Fitting a Helical Minibinder to a DUF3088 Protein

A binder for this site on a DUF3088 domain-containing protein from Alphaproteobacteria had to cover exposed leucines and aromatic rings while accommodating the charged side chains around them. All structures and binding outcomes described here were computed, not measured.

The target sequence was: MNATQDRLFLLKQGFESPDYPGQRFFCWHCALLDGLLLTYPELTRKLSVERIEWSGPRKKIIALVGENNQSLPLLLLPQGETSVHQTGVFDGRSFISDKDAILQLLAERHGFPRLFPG

The starting binder, 64 residues long, was: NNFDKFIKKEAKKGPQYALALYLYFYKYYLDEEDEEMVEYFKEKALEYYSQEEIDEKLEAAEEQ

A model of the two together, with the target as the first chain:
């Protein structure tokens, strides 16, 4: 359990749908975040990253942030911590479900590059 | 090319985001063994990093 680290949840990429056999799909926001983790591996030491399957129920996500907040990417803050960038609270725990807000938190707490204003 | 539209949009926010996506898809297609897509994304990533730097980042990520 990474109770003292920010926890980033990303959709596992290149997923298939039974309705489109042989086709691969991507979540662009999750791909960007995965790419930043690759670009700056030295900045990931205090960040927990988990990848979630597209298919099937997202039981872990539902348990952490509720059934109405299942979108990915998602960043969960440690218990008792808050951020001006958070987008919600579930069961007393703060989370961020907006890609740009996640990027701002990563810049501030983990040293990732900042967004260009615009 | 579906990738170009999205990557071009993110590049307006900073060149580091285009690079992040090029590096991500380079790794993705290396793992998929798709030689055509590997070459495409390799050429794009090489505009920013040397092959040695790309290899170091992929190696570091696998050690996590």
């Amino acid at each position: 359990m990474n109770a003292t680290q920010d926890r980033l949840f990303l959709l596992k990429q290149g997923f298939e749908s039974p309705d489109y056999p042989g086709q691969r799909f991507f979540c662009w926001h999750c791909a960007l975040l995965d790419g930043l983790l690759l670009t700056y591996p030295e900045l990931t030491r205090k960040l927990s990253v988990e990848r979630i399957e597209w298919s099937g129920p997202r039981k872990k996500i539902i348990a952490l942030v509720g059934e109405n907040n299942q979108s990915l990417p998602l960043l969960l803050l440690p218990q008792g911590e808050t951020s001006v960038h958070q987008t919600g609270v579930f069961d007393g725990r703060s989370f961020i479900s907006d890609k740009d807000a996640i990027l701002q938190l990563l810049a501030e707490r983990h040293g990732f590059p900042r967004l260009f204003p615009g | 090319n579906n990738f170009d539209k999205f990557i071009k949009k993110e590049a307006k926010k900073g060149p580091q985001y285009a690079l992040a996506l090029y590096l991500y898809f380079y790794k993705y297609y290396l793992d998929e063994e798709d030689e055509e897509m590997v070459e495409y994304f390799k050429e794009k990533a090489l505009e920013y990093y040397s092959q040695e730097e790309i290899d170091e980042k992929l190696e570091a990520a696998e050690e996590q």

The binder's second helix lay across the site, with Y17, A20 and L21 against a target helical surface formed by A31, L32, G35 and L36. Its first helix brought F3 and F6 to target W28, and its fourth ran past target L38, T39 and P41. Binder E10, K13 and E32 formed salt bridges with target K99, D100 and R24, respectively. Each candidate was made from the running best, initially this design, and compared with it.

The N2W, K57F variant was predicted to bind less tightly than the running best. In the first helix, W2 gained contact with target W28. In the fourth, F57 still lay against target T39 but could not donate lysine's hydrogen bond to its backbone. That loss may have mattered, although the mutations were not separated.

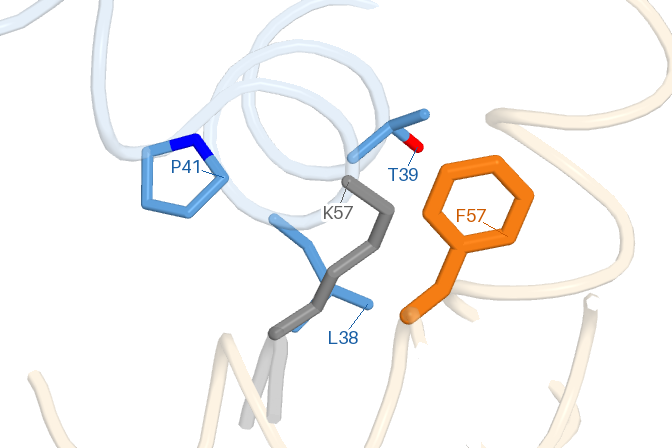
K57F is shown near target L38, T39 and P41, with the old side chain gray, the new one orange and target residues blue. Each close-up shows one of several predicted models, with close polar atoms joined by dashes; the discussion ignores those that don't recur across predictions.

With Q16L, K57I and Q64V, the binder likely ranked alongside the running best. L16, in the second helix, still touched target P113, and I57 still touched target T39, but hydrogen bonds to target R114, T39 and T44 disappeared. Those bonds seemed dispensable in this combination, so the lost T39 bond alone was an uncertain explanation for the previous result.

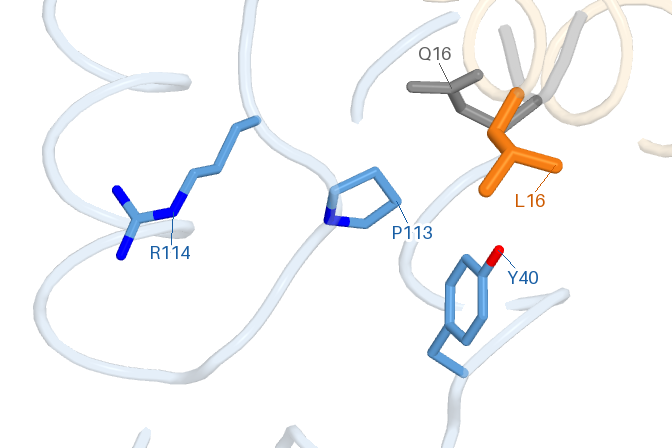
Q16L is shown near target Y40, P113 and R114.

In the Y28F variant, predicted recognition of the target was intact. This second-helix ring rested against target G14 and F26 with or without its hydroxyl, which apparently added little. With no gain, the mutation was not kept.

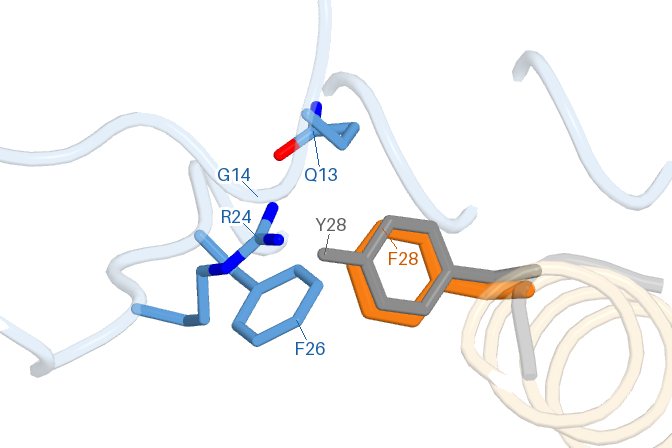
Y28F is shown near target Q13, G14, R24 and F26.

According to the prediction, E32R with A61L made the binder no better or worse at holding the target. Charge reversal in the second helix removed the salt bridge to target R24, while the larger L61 reached target L38 from the fourth. A gain may have offset a loss, or neither mattered much.

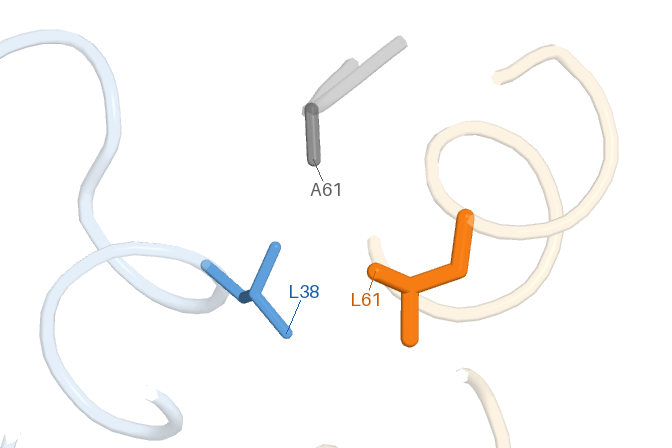
A61L is shown near target L38, with the old binder laid onto the new pose.

The next mutation was K9L, and predicted binding was essentially unchanged. Neither side chain at this first-helix position made lasting contact with the target, so the added hydrophobic surface had no evident partner.

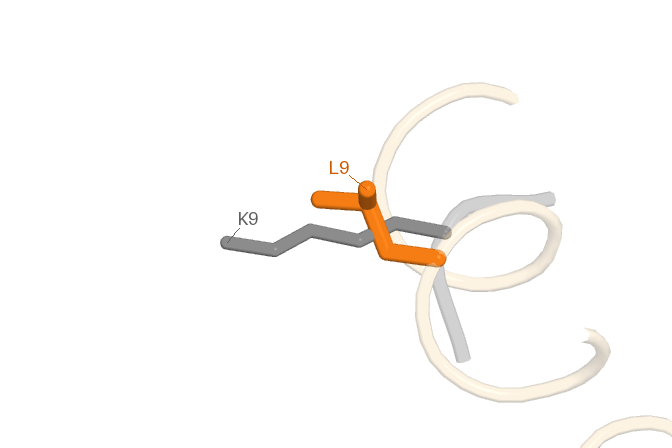
K9L is shown with no target residue close enough to draw.

The N2R and K27R mutations together spared predicted affinity. R2 only grazed target R24, F26 and W28. In the second helix, R27 leaned on target L38 as lysine had, plausibly because both offer a hydrocarbon stem beneath the charge.

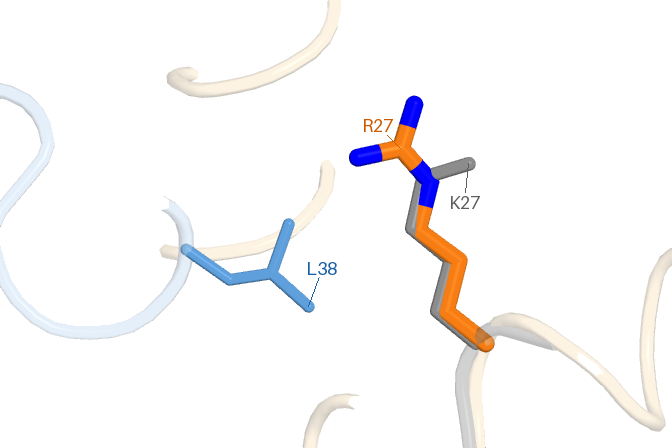
K27R is shown near target L38.

The Q16V, Y28M variant was expected to bind more tightly and became the running best. V16 gave up glutamine's hydrogen bond to the target R114 backbone but nestled against target Y40 as well as P113. M28 kept target F26 and lost G14, while binder K57 gained a salt bridge to target E42. A compact nonpolar residue may have suited position 16, but neither mutation was tested alone.

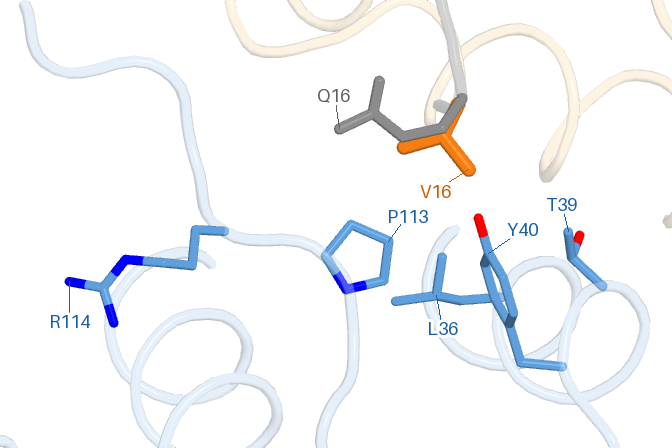
Q16V is shown near target L36, T39, Y40, P113 and R114.

With F6M and G14S, the binder likely ranked below the running best. F6 had spanned target W28 and H29, whereas methionine reached only W28, and the bridge from binder E10 to target K99 vanished. S14, in the loop after the first helix, merely brushed target L115. Losing either the broad ring or glycine's backbone freedom could have been responsible.

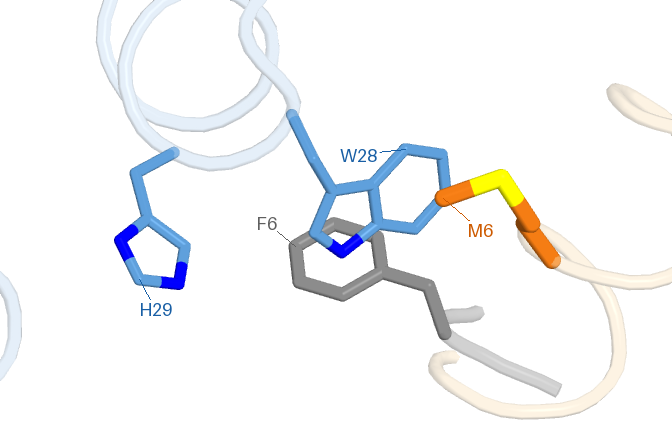
F6M is shown near target W28 and H29.

In the K13E, A20P, K57Y variant, predicted recognition was far poorer, and the binder could not be placed reliably. K13 had paired with target D100, which glutamate would tend to repel. A20 had sat against target G35 and L36, within a helix that proline would probably distort. Tyrosine could not reproduce the K57 salt bridge to target E42. Any of these could have contributed.

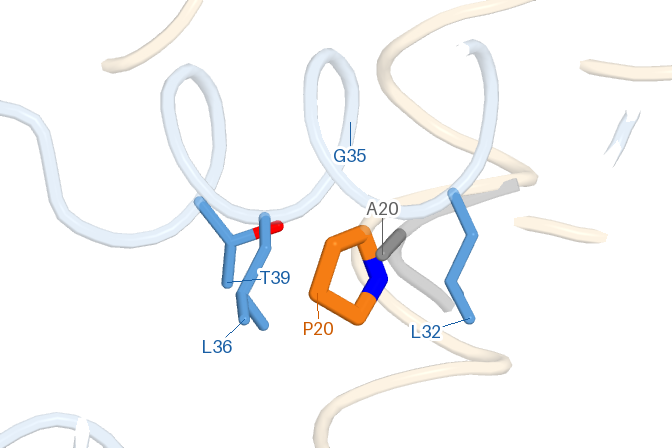
A20P is shown near target L32, G35, L36 and T39, with the variant laid onto the earlier design's pose.

According to the prediction, N2L with Y24H made the binder worse at holding the target. L2 lost asparagine's contact with target W28. In the second helix, H24 retained tyrosine's neighbors, target Q13, A31 and D34, although binder F6 and E10 slipped away from target H29 and L32, respectively.

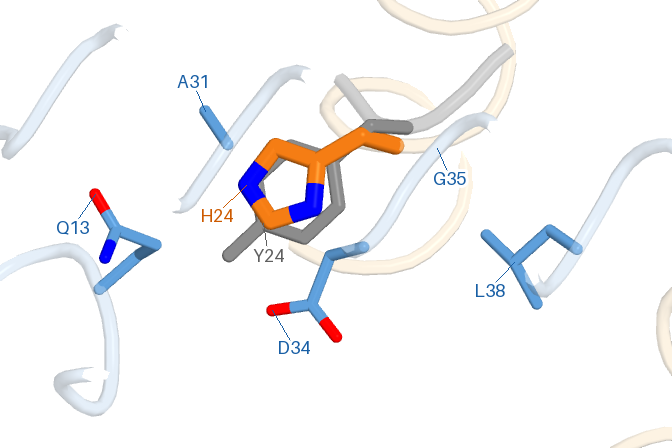
Y24H is shown near target Q13, A31, D34, G35 and L38.

Another candidate combined G14S with Y29F, and predicted binding declined. S14 made no lasting target contact, and F29, in the second helix, lost tyrosine's faint touch on target R24. Both candidates carrying G14S had fared worse, hinting that the loop favored glycine without proving it.

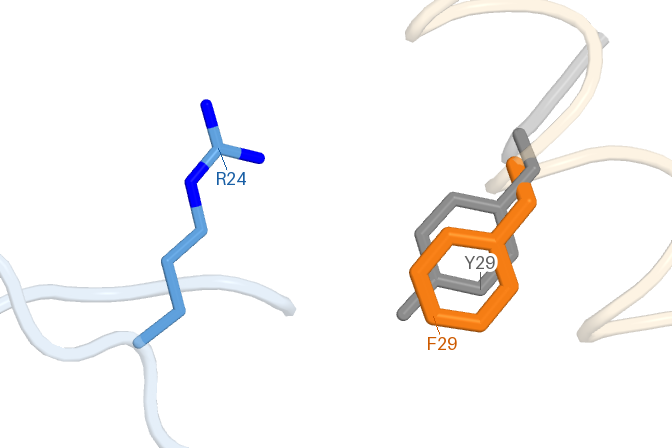
Y29F is shown near target R24.

The Y24H mutation alone compromised predicted affinity. The smaller ring again met target Q13, A31 and D34, so its own contacts did not explain the decline. Binder N2, F6 and E10 lost contacts with target W28, H29 and L32, suggesting that the first helix had shifted.

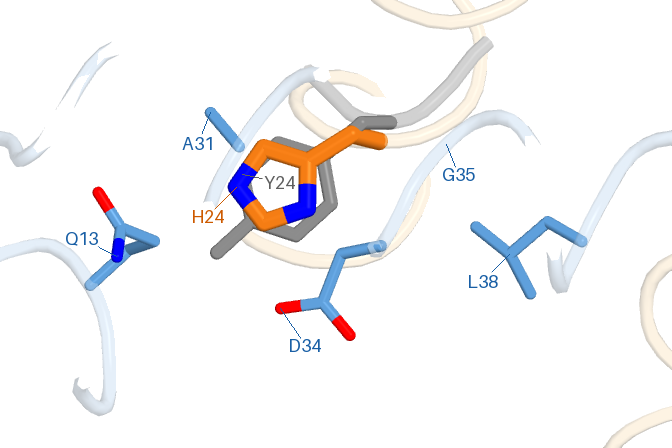
Y24H is shown near target Q13, A31, D34, G35 and L38.

The L19A, Y24H, M28F variant was predicted to bind more tightly and became the running best. A19 dropped a marginal contact between the second helix and target T39, H24 kept the same neighbors, and F28 regained target G14 alongside F26. Because Y24H had been unfavorable alone, its companions evidently compensated for it or altered its effect. Their separate shares remained unknown.

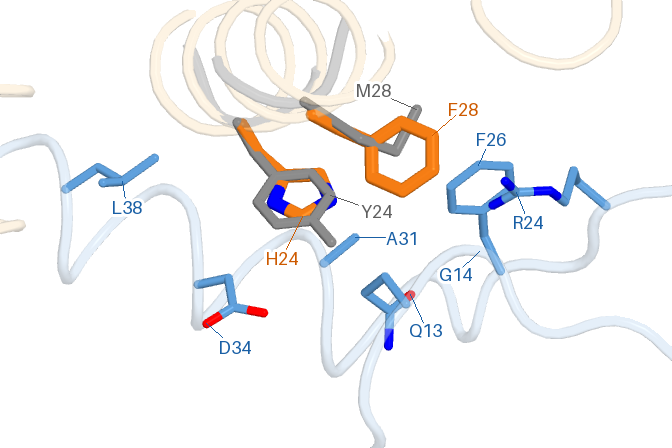
Y24H and M28F are shown near target Q13, G14, R24, F26, A31, D34 and L38.

With L23V, the binder likely ranked above the running best, and the mutation was kept. The shorter side chain in the second helix stayed against target L38 but withdrew from T39, while binder N2 and E10 recovered contacts with target W28 and L32. Less bulk may have let the helices settle more comfortably.

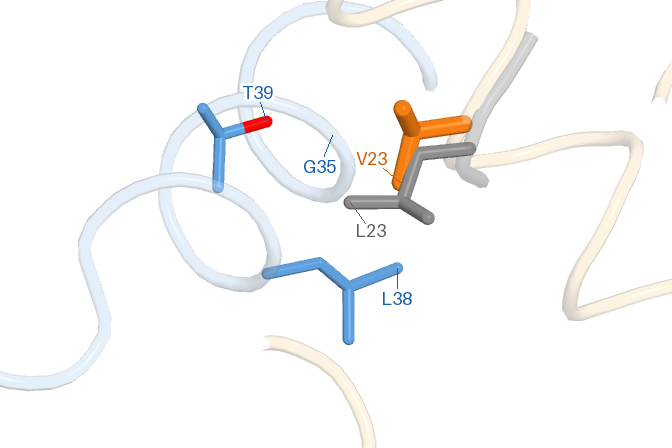
L23V is shown near target G35, L38 and T39.

In the F28G, E32L, A61G variant, predicted recognition was far poorer. Glycine at 28 left target G14 and F26 without their partner ring, leucine at 32 touched target R24 without pairing with its charge, and G61 nearly lost target L38. Since the R24 bridge had been lost earlier without net harm, the missing ring and the helix-loosening glycines were the likelier causes.

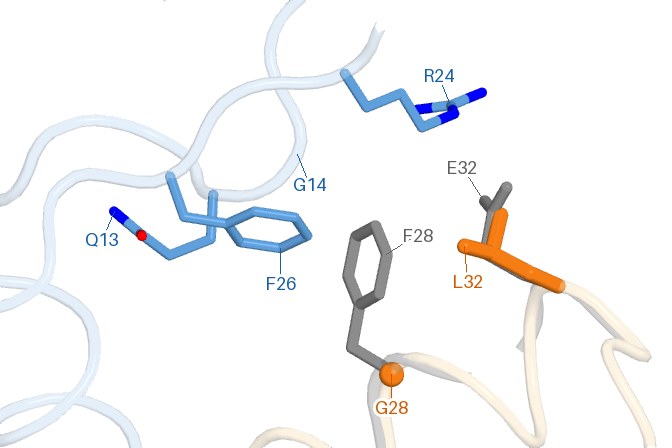
F28G and E32L are shown near target Q13, G14, R24 and F26.

According to the prediction, K13H made the binder worse at holding the target. This loop residue kept its backbone hydrogen bond with target F116 and touched L115, but lost the salt bridge to target D100. Shorter and mostly uncharged, histidine was probably a poor partner for that aspartate.

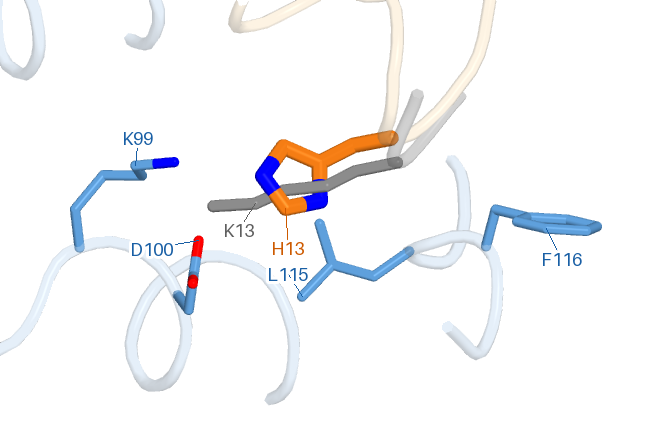
K13H is shown near target K99, D100, L115 and F116.

The best design overall carried Q16V, L19A, L23V, Y24H and Y28F relative to the start. It was predicted to bind far better than the starting binder, with a confidently modelled interface.

Its sequence was: NNFDKFIKKEAKKGPVYAAALYVHFYKFYLDEEDEEMVEYFKEKALEYYSQEEIDEKLEAAEEQ

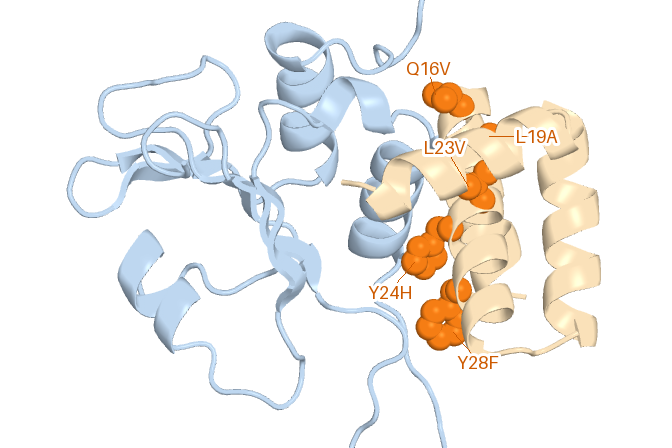
The final complex is shown with the target pale blue, the binder pale orange and side chains that differ from the start as orange spheres.

The predictions favored a largely nonpolar second helix, with binder Y17, A20 and L21 covering the target surface around L32 and L36, although none was varied alone. They favored valine at binder position 23 beside target L38 and, less certainly, at 16 beside target Y40 and P113. Position 28 accepted a ring or methionine against target F26, while histidine at 24 succeeded only alongside L19A and M28F. At the rim, the best-supported preference was lysine at 13 opposite target D100, with weaker evidence for phenylalanine at 6 and glycine at 14. They gave no reason to add hydrophobic bulk away from the interface, and argued against combinations that put proline or glycine into the contacting helices, stripped the side chain from 28 or removed the positive charge at 13.